# A minibinder against bacterial ribosomal RNA small subunit methyltransferase C

The starting design was a 76-residue minibinder that laid its β-strands across strands and loops of the target, bacterial ribosomal RNA small subunit methyltransferase C. All structures and effects on binding described here were computed, not measured.

Target sequence: MSHYYDAHPDAATDEKEITYAYQQHQLHLTTDAGVFSRDQVDFGSDLLVHTFLNAHPPGQIKTIVDVGCGYGPIGLMLAKVAPHDHVTMLDVNHRALGLAEKNAQRNQLSNVTIKESDGLSQIADETQQYVVTNPPIRAGKQVVHQIFVDAHRVLEANGELYVVIQKKQGMPSAKKKMETIFGNVESIKNSKGYHILKSVKS

Starting design: MIRIYFNPAGRLVIEIDFRLRVGGITYRVVIRITIRISEDGTTITFIIKIWIIAPDDRVRFFNFVIEIDLRRLLRR

Modelled complex:
């Protein structure tokens, strides 16, 4: 039995295509109404990408985990710029993971693992050099702070955690929590109320 | 090329980086092994990462964590 309204364009999909650029690198990304920043990658995610890549440009092969990857702007750009690195991209949201997988495939990125995980629960101890996150602020402070605790667990010695967070969305408490867990924290970038916080595991 | 060193936590790290020709295609293979011995000396953990890199920069990556209880090897 056919149905006459299935061909209606505005009833079918809420997906949007955007381009995300870093230096000479471009990603073509699919987003939808269920993700924020439909017209471009959000400022915080872009700031985190720039800050991380300035500190750790392509070179020595490394492992990176993107916690709360969404449709993939952070993790996929890190993988694009450094194709020999391995980027593990984690989220709990199946819709987001589907978009991230689609985006990895359409940009021909083979150096990513996209996986459902409650925070870092699926990552083994001391296996990762870097953890990056634009954390899920709306999930609450306890969930965000658990990501920091677990980041310390999964990082190897001298591994680093990078967090992007707005001052008005709990940056001071995040900074204090990271200091407690790692014994150090630094705000290494501050732009438009967004902070990039960094901690190093000794 | 083989690099062997201790990281800041005292873990032994072995990195092997070589070329492997298969079916007329030359791959770069990078293997990084981190070896942790438990504080009481009874458990060895191997963290093994493998990158297989094609000439067009496509990569296959594997990560294995192997934990061995040495006391069980000394028992019958």
């Amino acid at each position: 039995m056919s149905h006459y309204y299935d061909a209606h364009p505005d009833a079918a999909t809420d997906e949007k295509e955007i381009t995300y650029a870093y230096q000479q690198h471009q990603l073509h990304l699919t987003t939808d109404a269920g993700v924020f920043s439909r017209d471009q990658v959000d400022f915080g995610s872009d700031l985190l990408v720039h800050t991380f890549l300035n500190a750790h440009p392509p070179g020595q092969i490394k492992t990176i985990v993107d916690v709360g990857c969404g449709y993939g702007p952070i993790g996929l750009m890190l993988a694009k710029v450094a194709p020999h690195d391995h980027v593990t991209m984690l989220d709990v949201n199946h819709r987001a993971l589907g978009l991230a997988e689609k985006n990895a495939q359409r940009n021909q990125l083979s150096n990513v693992t996209i996986k459902e995980s409650d925070g870092l629960s699926q990552i083994a101890d001391e296996t990762q050099q870097y953890v990056v996150t634009n954390p899920p602020i709306r999930a609450g402070k306890q969930v965000v702070h658990q990501i920091f605790v677990d980041a310390h667990r999964v990082l190897e010695a001298n591994g680093e955690l990078y967090v992007v967070i707005q001052k008005k969305q709990g940056m001071p408490s995040a900074k204090k929590k990271m200091e407690t867990i790692f014994g150090n924290v630094e705000s290494i970038k501050n732009s438009k109320g967004y902070h990039i916080l960094k901690s190093v595991k000794s | 090329m083989i690099r062997i060193y201790f990281n800041p936590a005292g873990r032994l790290v072995i990195e092997i980086d070589f070329r492997l020709r298969v079916g007329g295609i030359t791959y770069r293979v990078v293997i990084r092994i981190t070896i942790r011995i438990s504080e009481d000396g009874t458990t060895i953990t191997f963290i093994i990462k493998i990158w297989i890199i094609a000439p067009d920069d496509r990569v296959r990556f594997f990560n294995f964590v192997i934990e061995i209880d040495l006391r069980r090897l000394l028992r019958r």

Binder residues V30, W51, I53 and F61 covered a patch formed by target I61, T63, H84 and H86. Binder D57 and V59 also lay against target H84, while binder R11 and R36 formed salt bridges with target E126. Each mutant was made from, and compared with, the incumbent, meaning the best design so far. Mutations always refer to the binder.

## The histidine patch and the E126 loop

F61->L replaced a ring on strand 5 that rested against target T63 and H86. Predicted affinity decreased sharply, and the mutant could not be placed reliably on the target. Leucine is also hydrophobic, so the site probably needed the size or flat face of phenylalanine.

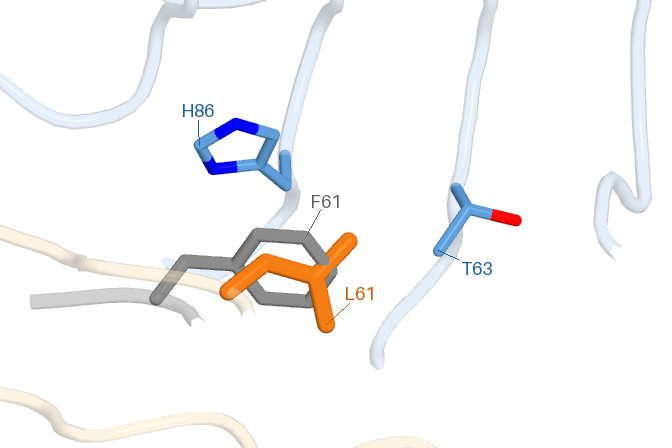
F61->L beside target T63 and H86, with the old side chain in gray, the new one in orange and target residues in blue. Throughout, dashed lines are the polar contacts of just the one model drawn; some don't hold up in repeat predictions, and the text doesn't count them.

I53->Q put an amide on strand 4, where isoleucine had leaned on target H84. This was predicted to be very damaging, leaving no dependable binding mode. A flexible, polar side chain may cover the histidine ring less effectively.

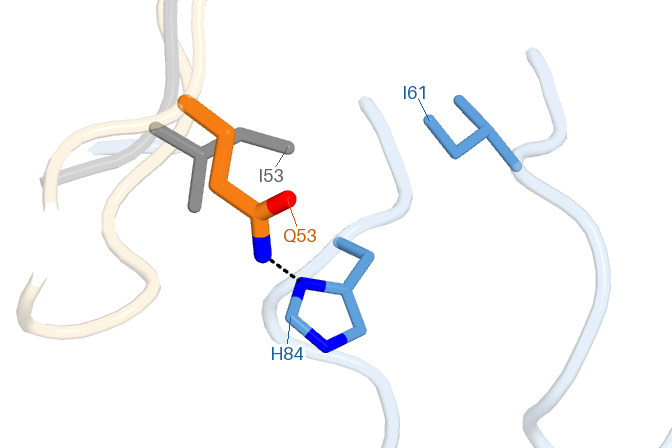
I53->Q with target I61 and H84.

R3->L/N7->Q/R11->M/R58->K removed the salt bridge from R11 to target E126. N7 and R58 had only grazed target A157 and S110, respectively, and R3 had no lasting contact. The mutant was a much poorer predicted binder, with an uncertain position. Losing the bridge, or positive charge generally, could have been responsible, but neither was isolated.

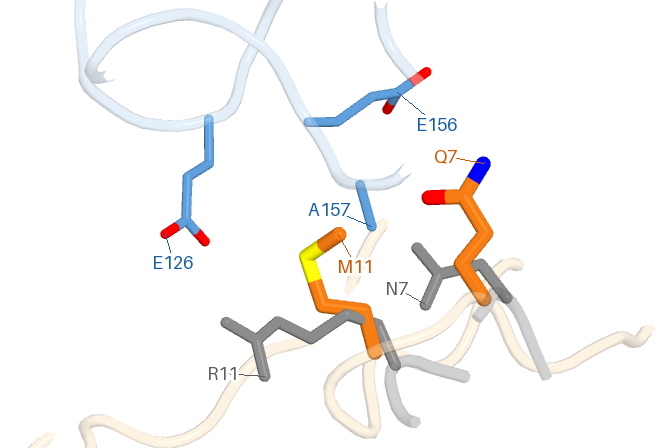
R11->M and N7->Q near target E126, E156 and A157.

R19->N/G23->D/T45->W/V59->T changed three residues without steady target contacts, along with V59, which touched target H84 and made a backbone hydrogen bond to target S110. Predicted affinity increased, and all four mutations entered the incumbent. T59 kept the backbone bond but lost the packing. Threonine offers valine's branched shape with a hydroxyl, yet the contacts did not explain the gain, and no single mutation could be credited.

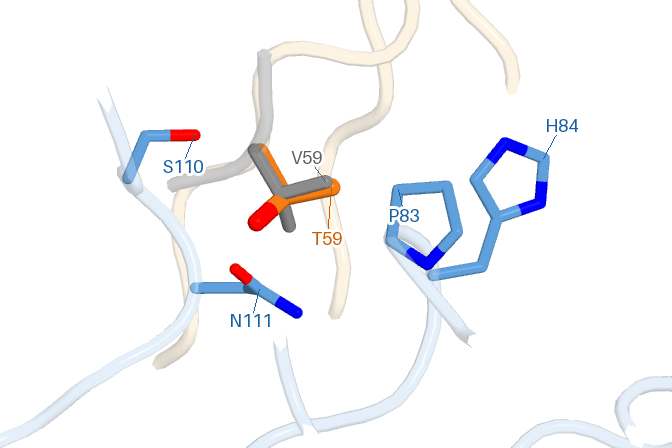
V59->T among target P83, H84, S110 and N111.

I47->L shifted the branch point of a strand 4 side chain lying against target E126 and T127. The change was expected to hurt. Leucine only brushed E126, suggesting that isoleucine, which branches close to the backbone and suits strands, fitted this loop more closely.

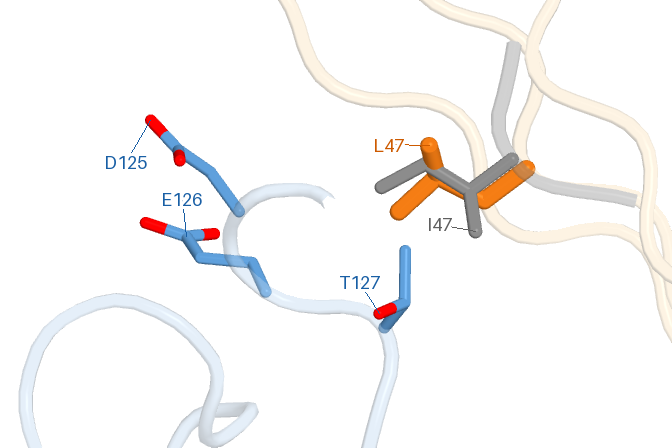
I47->L beside target D125, E126 and T127.

## The periphery and the binding face

E67->N removed a negative charge from a part of strand 5 with no persistent target contact. It was predicted to be harmful. The asparagine found no partner either, so the contacts offered no explanation.

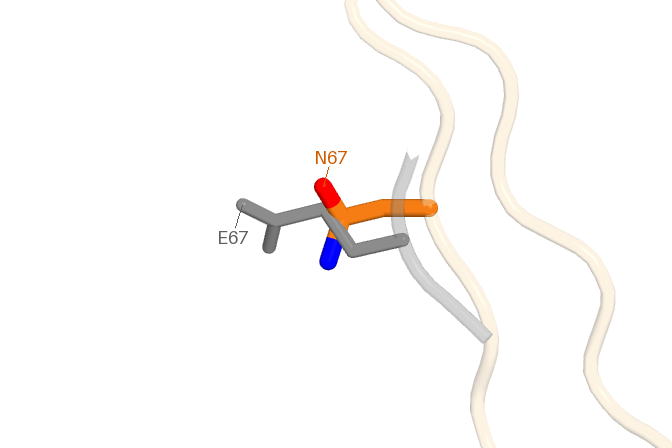
E67->N, with no target residue near enough to draw.

A9->Y/R11->N/R32->W/R36->N enlarged a loop residue that skimmed target A157 and replaced three arginines. R11 and R36 had paired with target E126, and R32 had hydrogen-bonded to the backbone of target I61. Predicted affinity fell steeply, and no credible complex emerged. Lost polar contacts or the bulk of the new rings may have contributed.

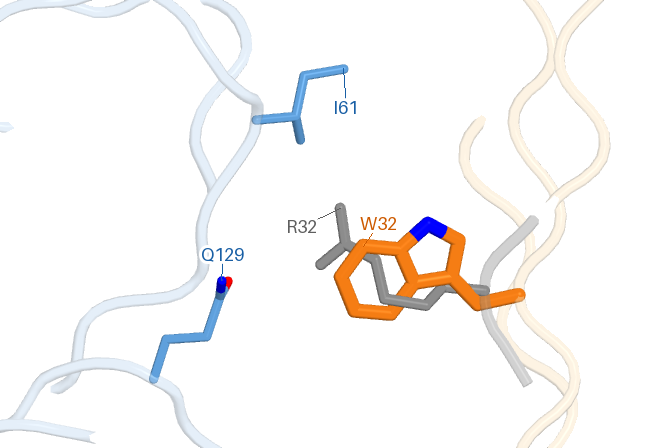
R32->W laid onto the earlier design's pose, with target I61 and Q129.

F61->L was then made in the incumbent carrying T59, where the ring still met target T63 and H86. It was again predicted to be severely damaging, with no settled placement. The apparent need for phenylalanine had survived the changes elsewhere.

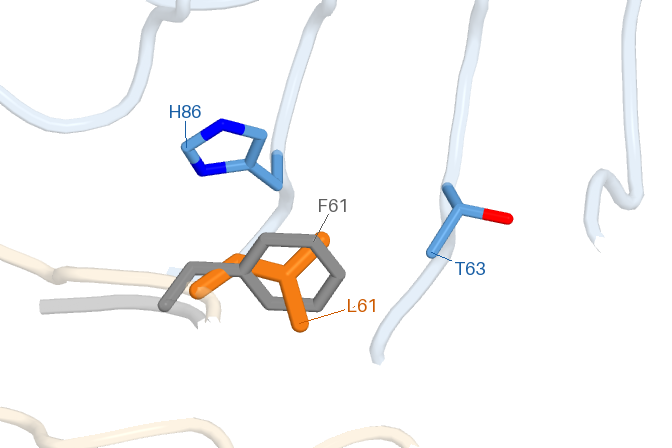
F61->L with target T63 and H86.

N7->D/D23->G/I25->T/D57->G removed the D57 side chain, which lay against target P83 and H84 and hydrogen-bonded to the latter. N7 had lightly touched target A157, while D23 and I25 lacked stable contacts. The set was expected to hurt greatly, and the binder's position became unclear. Glycine cannot supply those side-chain contacts and tends to loosen strands, making D57->G a plausible but unproven cause.

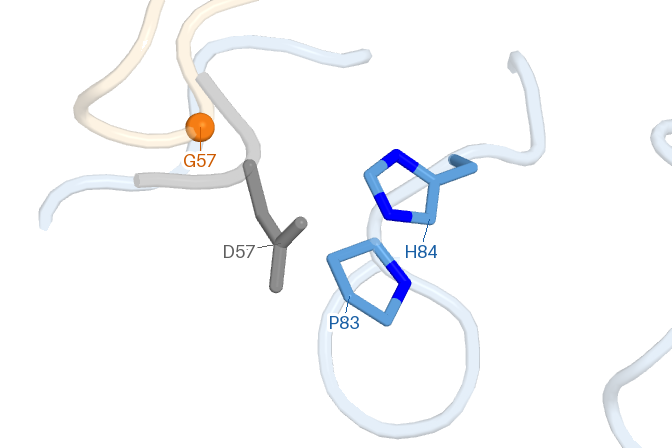
D57->G next to target P83 and H84.

P8->F/R36->I/K49->E/I53->V altered contacts across the face. P8 had sat against target A157 and N158, R36 had paired with target E126, and I53 had covered target H84. K49 had touched target T63 and hydrogen-bonded to the backbone of target T127. This was a far poorer predicted binder, without a reliable pose. Glutamate cannot donate lysine's hydrogen bond, and phenylalanine may have crowded the loop, though the effects could not be separated.

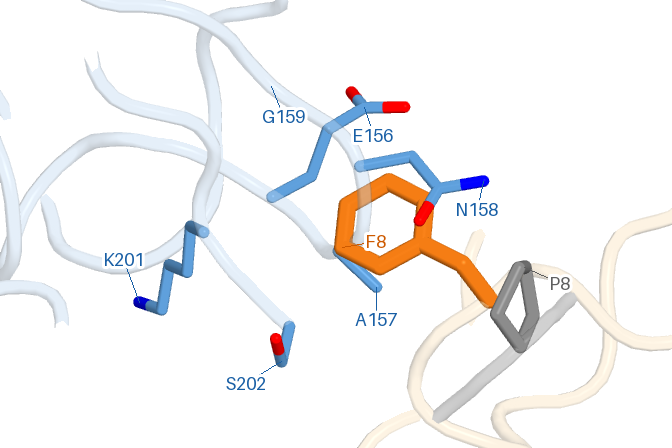
P8->F overlaid on the earlier design's pose, near target E156, A157 and N158.

## Around target T127 and T63

N63->L placed a hydrophobic side chain on strand 5, where asparagine had scarcely reached target T127 and Q128. It was predicted to be advantageous and was carried forward. L63 settled against target T127, as did binder K49, and binder T59 gained a hydrogen bond to the backbone of target P83. Leucine probably gave the methyl group of T127 a better nonpolar partner.

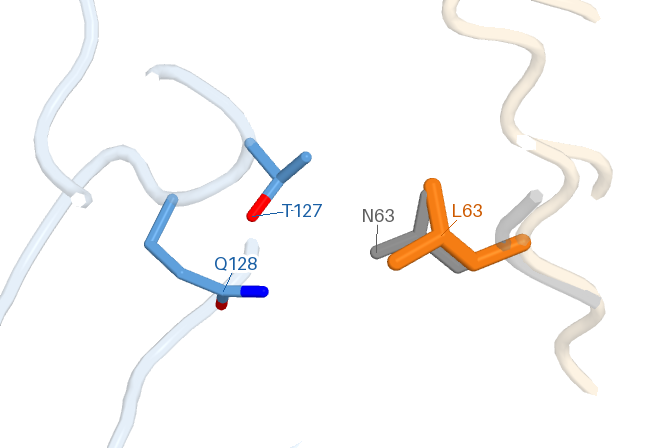
N63->L beside target T127 and Q128.

F61->D substituted a short, charged side chain for the ring on target T63 and H86. Predicted affinity decreased greatly, and no trustworthy arrangement was found. Together with the leucine results, this suggested that the patch favored a broad aromatic surface.

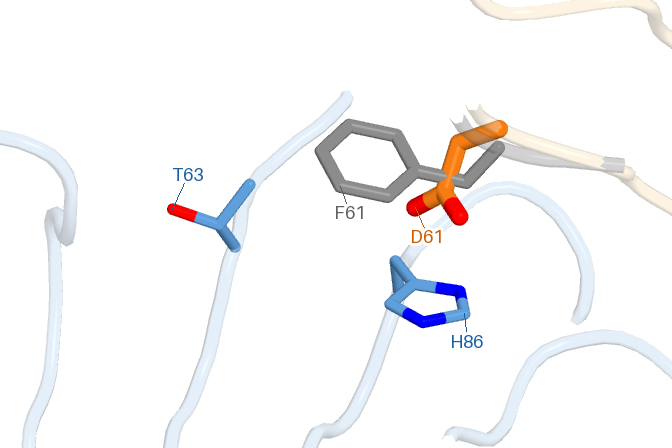
F61->D laid onto the earlier design's pose, with target T63 and H86.

N7->Q/R36->K/I47->T/W51->Y shrank the ring of W51, which covered target I61 and T63 and hydrogen-bonded to the backbone of target H84. I47 had rested on target T127, N7 had grazed target A157, and R36 by now only skimmed target D125 and E126. The combination was predicted to be harmful. K36 formed a salt bridge with E126, while Q7 and T47 kept the earlier contacts. Y51 stayed on I61 and hydrogen-bonded to target T63, as K49 now did, but the H84 bond was gone and neither Y51 nor F61 packed against T63. The new polar contacts may not have repaid the lost aromatic packing.

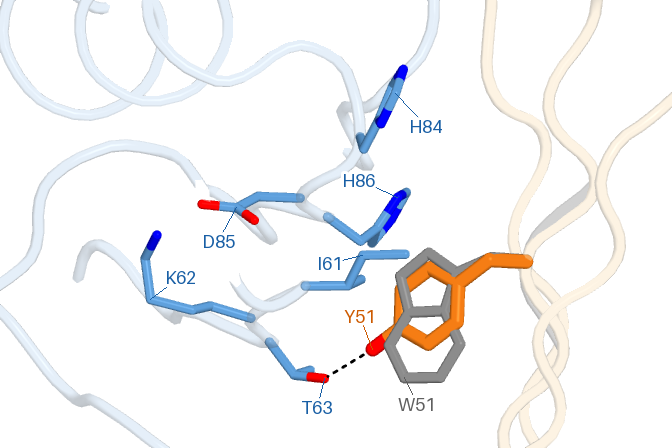
W51->Y among target I61, T63, H84 and H86.

## The acidic loops and target H84

N7->R/R11->E/I53->M/R58->N reversed the charge paired with target E126 and replaced the isoleucine on target H84. N7 and R58 had made only glancing contact with target A157 and S110. Predicted affinity decreased. R7 gained a salt bridge to target E156, M53 reached target I61 as well as H84, and N58, K49 and T59 gained hydrogen bonds. However, E11 sat near the like-charged E126, and binder P8, K49 and D57 each lost some packing. Repulsion and a looser fit may have outweighed the additions.

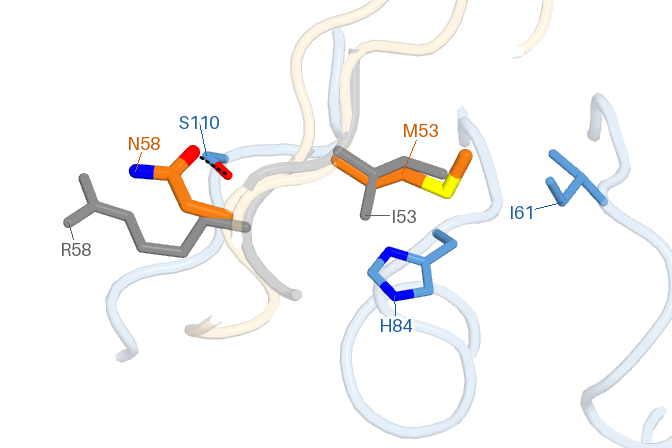
I53->M and R58->N with target I61, H84 and S110.

R32->H/I53->H/L63->Q/V65->F replaced an arginine that hydrogen-bonded to target Q129 and the backbone of target I61. I53 and L63 had lain on target H84 and T127, respectively, and V65 had just reached target A124 and T127. The result was a much poorer predicted binder that could not be confidently positioned. Histidine lacks arginine's reach, and polar groups at binder positions 53 and 63 may have weakened packing.

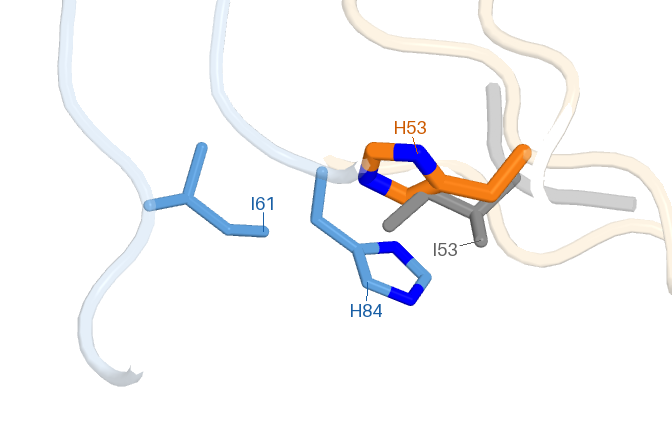
I53->H near target I61 and H84.

## Strands 5 and 4

E67->N was made in the incumbent carrying L63, where the glutamate still had no steady target partner. This time it was predicted to be harmless, with essentially no change, and the incumbent was retained. N67 formed no stable contact, leaving the difference from its earlier outcome unexplained.

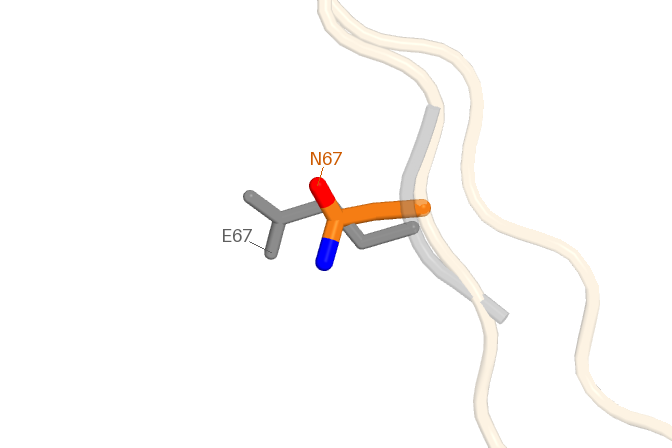
E67->N, with no target residue within drawing range.

K49->N shortened a lysine that lay along target T63 and T127, hydrogen-bonded to the T127 backbone and formed a salt bridge with target E156. Predicted affinity dropped sharply. N49 hardly reached either threonine, and binder P8 lost its packing against target A157. The site appeared to need both a long side chain and a positive tip.

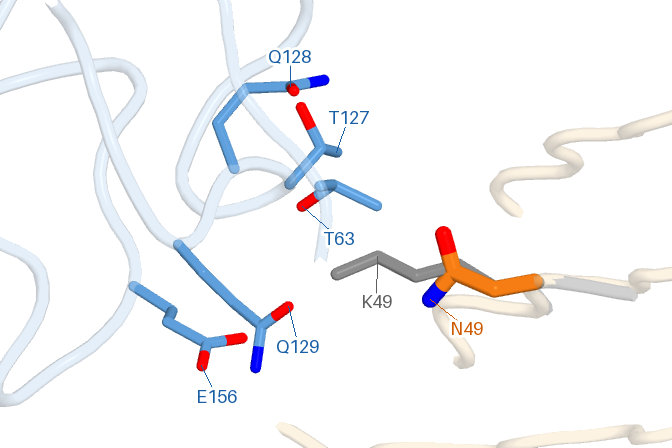
K49->N with target T63, T127 and E156.

R11->I/I47->L/K49->R/L63->Q changed the arginine paired with target E126 and three residues resting on target T127, including the lysine bridging to target E156. It was predicted to be highly damaging. R49 kept the backbone bond and salt bridge but lost lysine's packing, while L47 stayed on T127. Q63 only grazed that loop, I11 could not pair with E126, and binder P8 and W51 each lost some packing. Preserving the charge at position 49 was apparently insufficient amid these other losses.

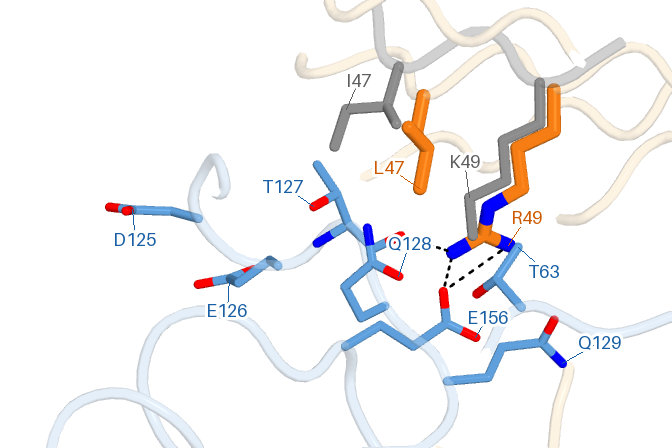
K49->R and I47->L among target T63, E126, T127 and E156.

## The whole interface

The best design carried R19->N/G23->D/T45->W/V59->T/N63->L. It was a far better predicted binder than the start, with a confidently modelled interface.

Final design: MIRIYFNPAGRLVIEIDFNLRVDGITYRVVIRITIRISEDGTTIWFIIKIWIIAPDDRTRFFLFVIEIDLRRLLRR

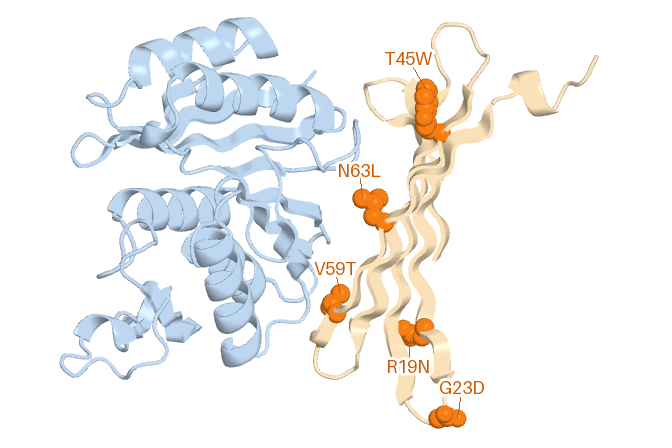
The final complex, with the target in pale blue, the binder in pale orange and side chains that differ from the start as orange spheres.

The predictions favored a hydrophobic, aromatic face over target I61, T63, H84 and H86, supplied by binder V30, W51, I53 and F61. Near target T127, they favored isoleucine at binder position 47, leucine at 63, and a lysine at 49 that could both pack and reach target E156. Single mutations supported I47, K49, I53, F61 and L63 directly.

The evidence for the rest came from contacts or combined mutations. It pointed to a compact P8 against target A157 and N158, a positive R11 opposite target E126, and hydrogen bonding from binder R32, D57 and T59. The predictions argued against shrinking the binder's central rings, shortening K49, putting polar groups at positions 53 or 63, or facing the target's glutamates with negative charge.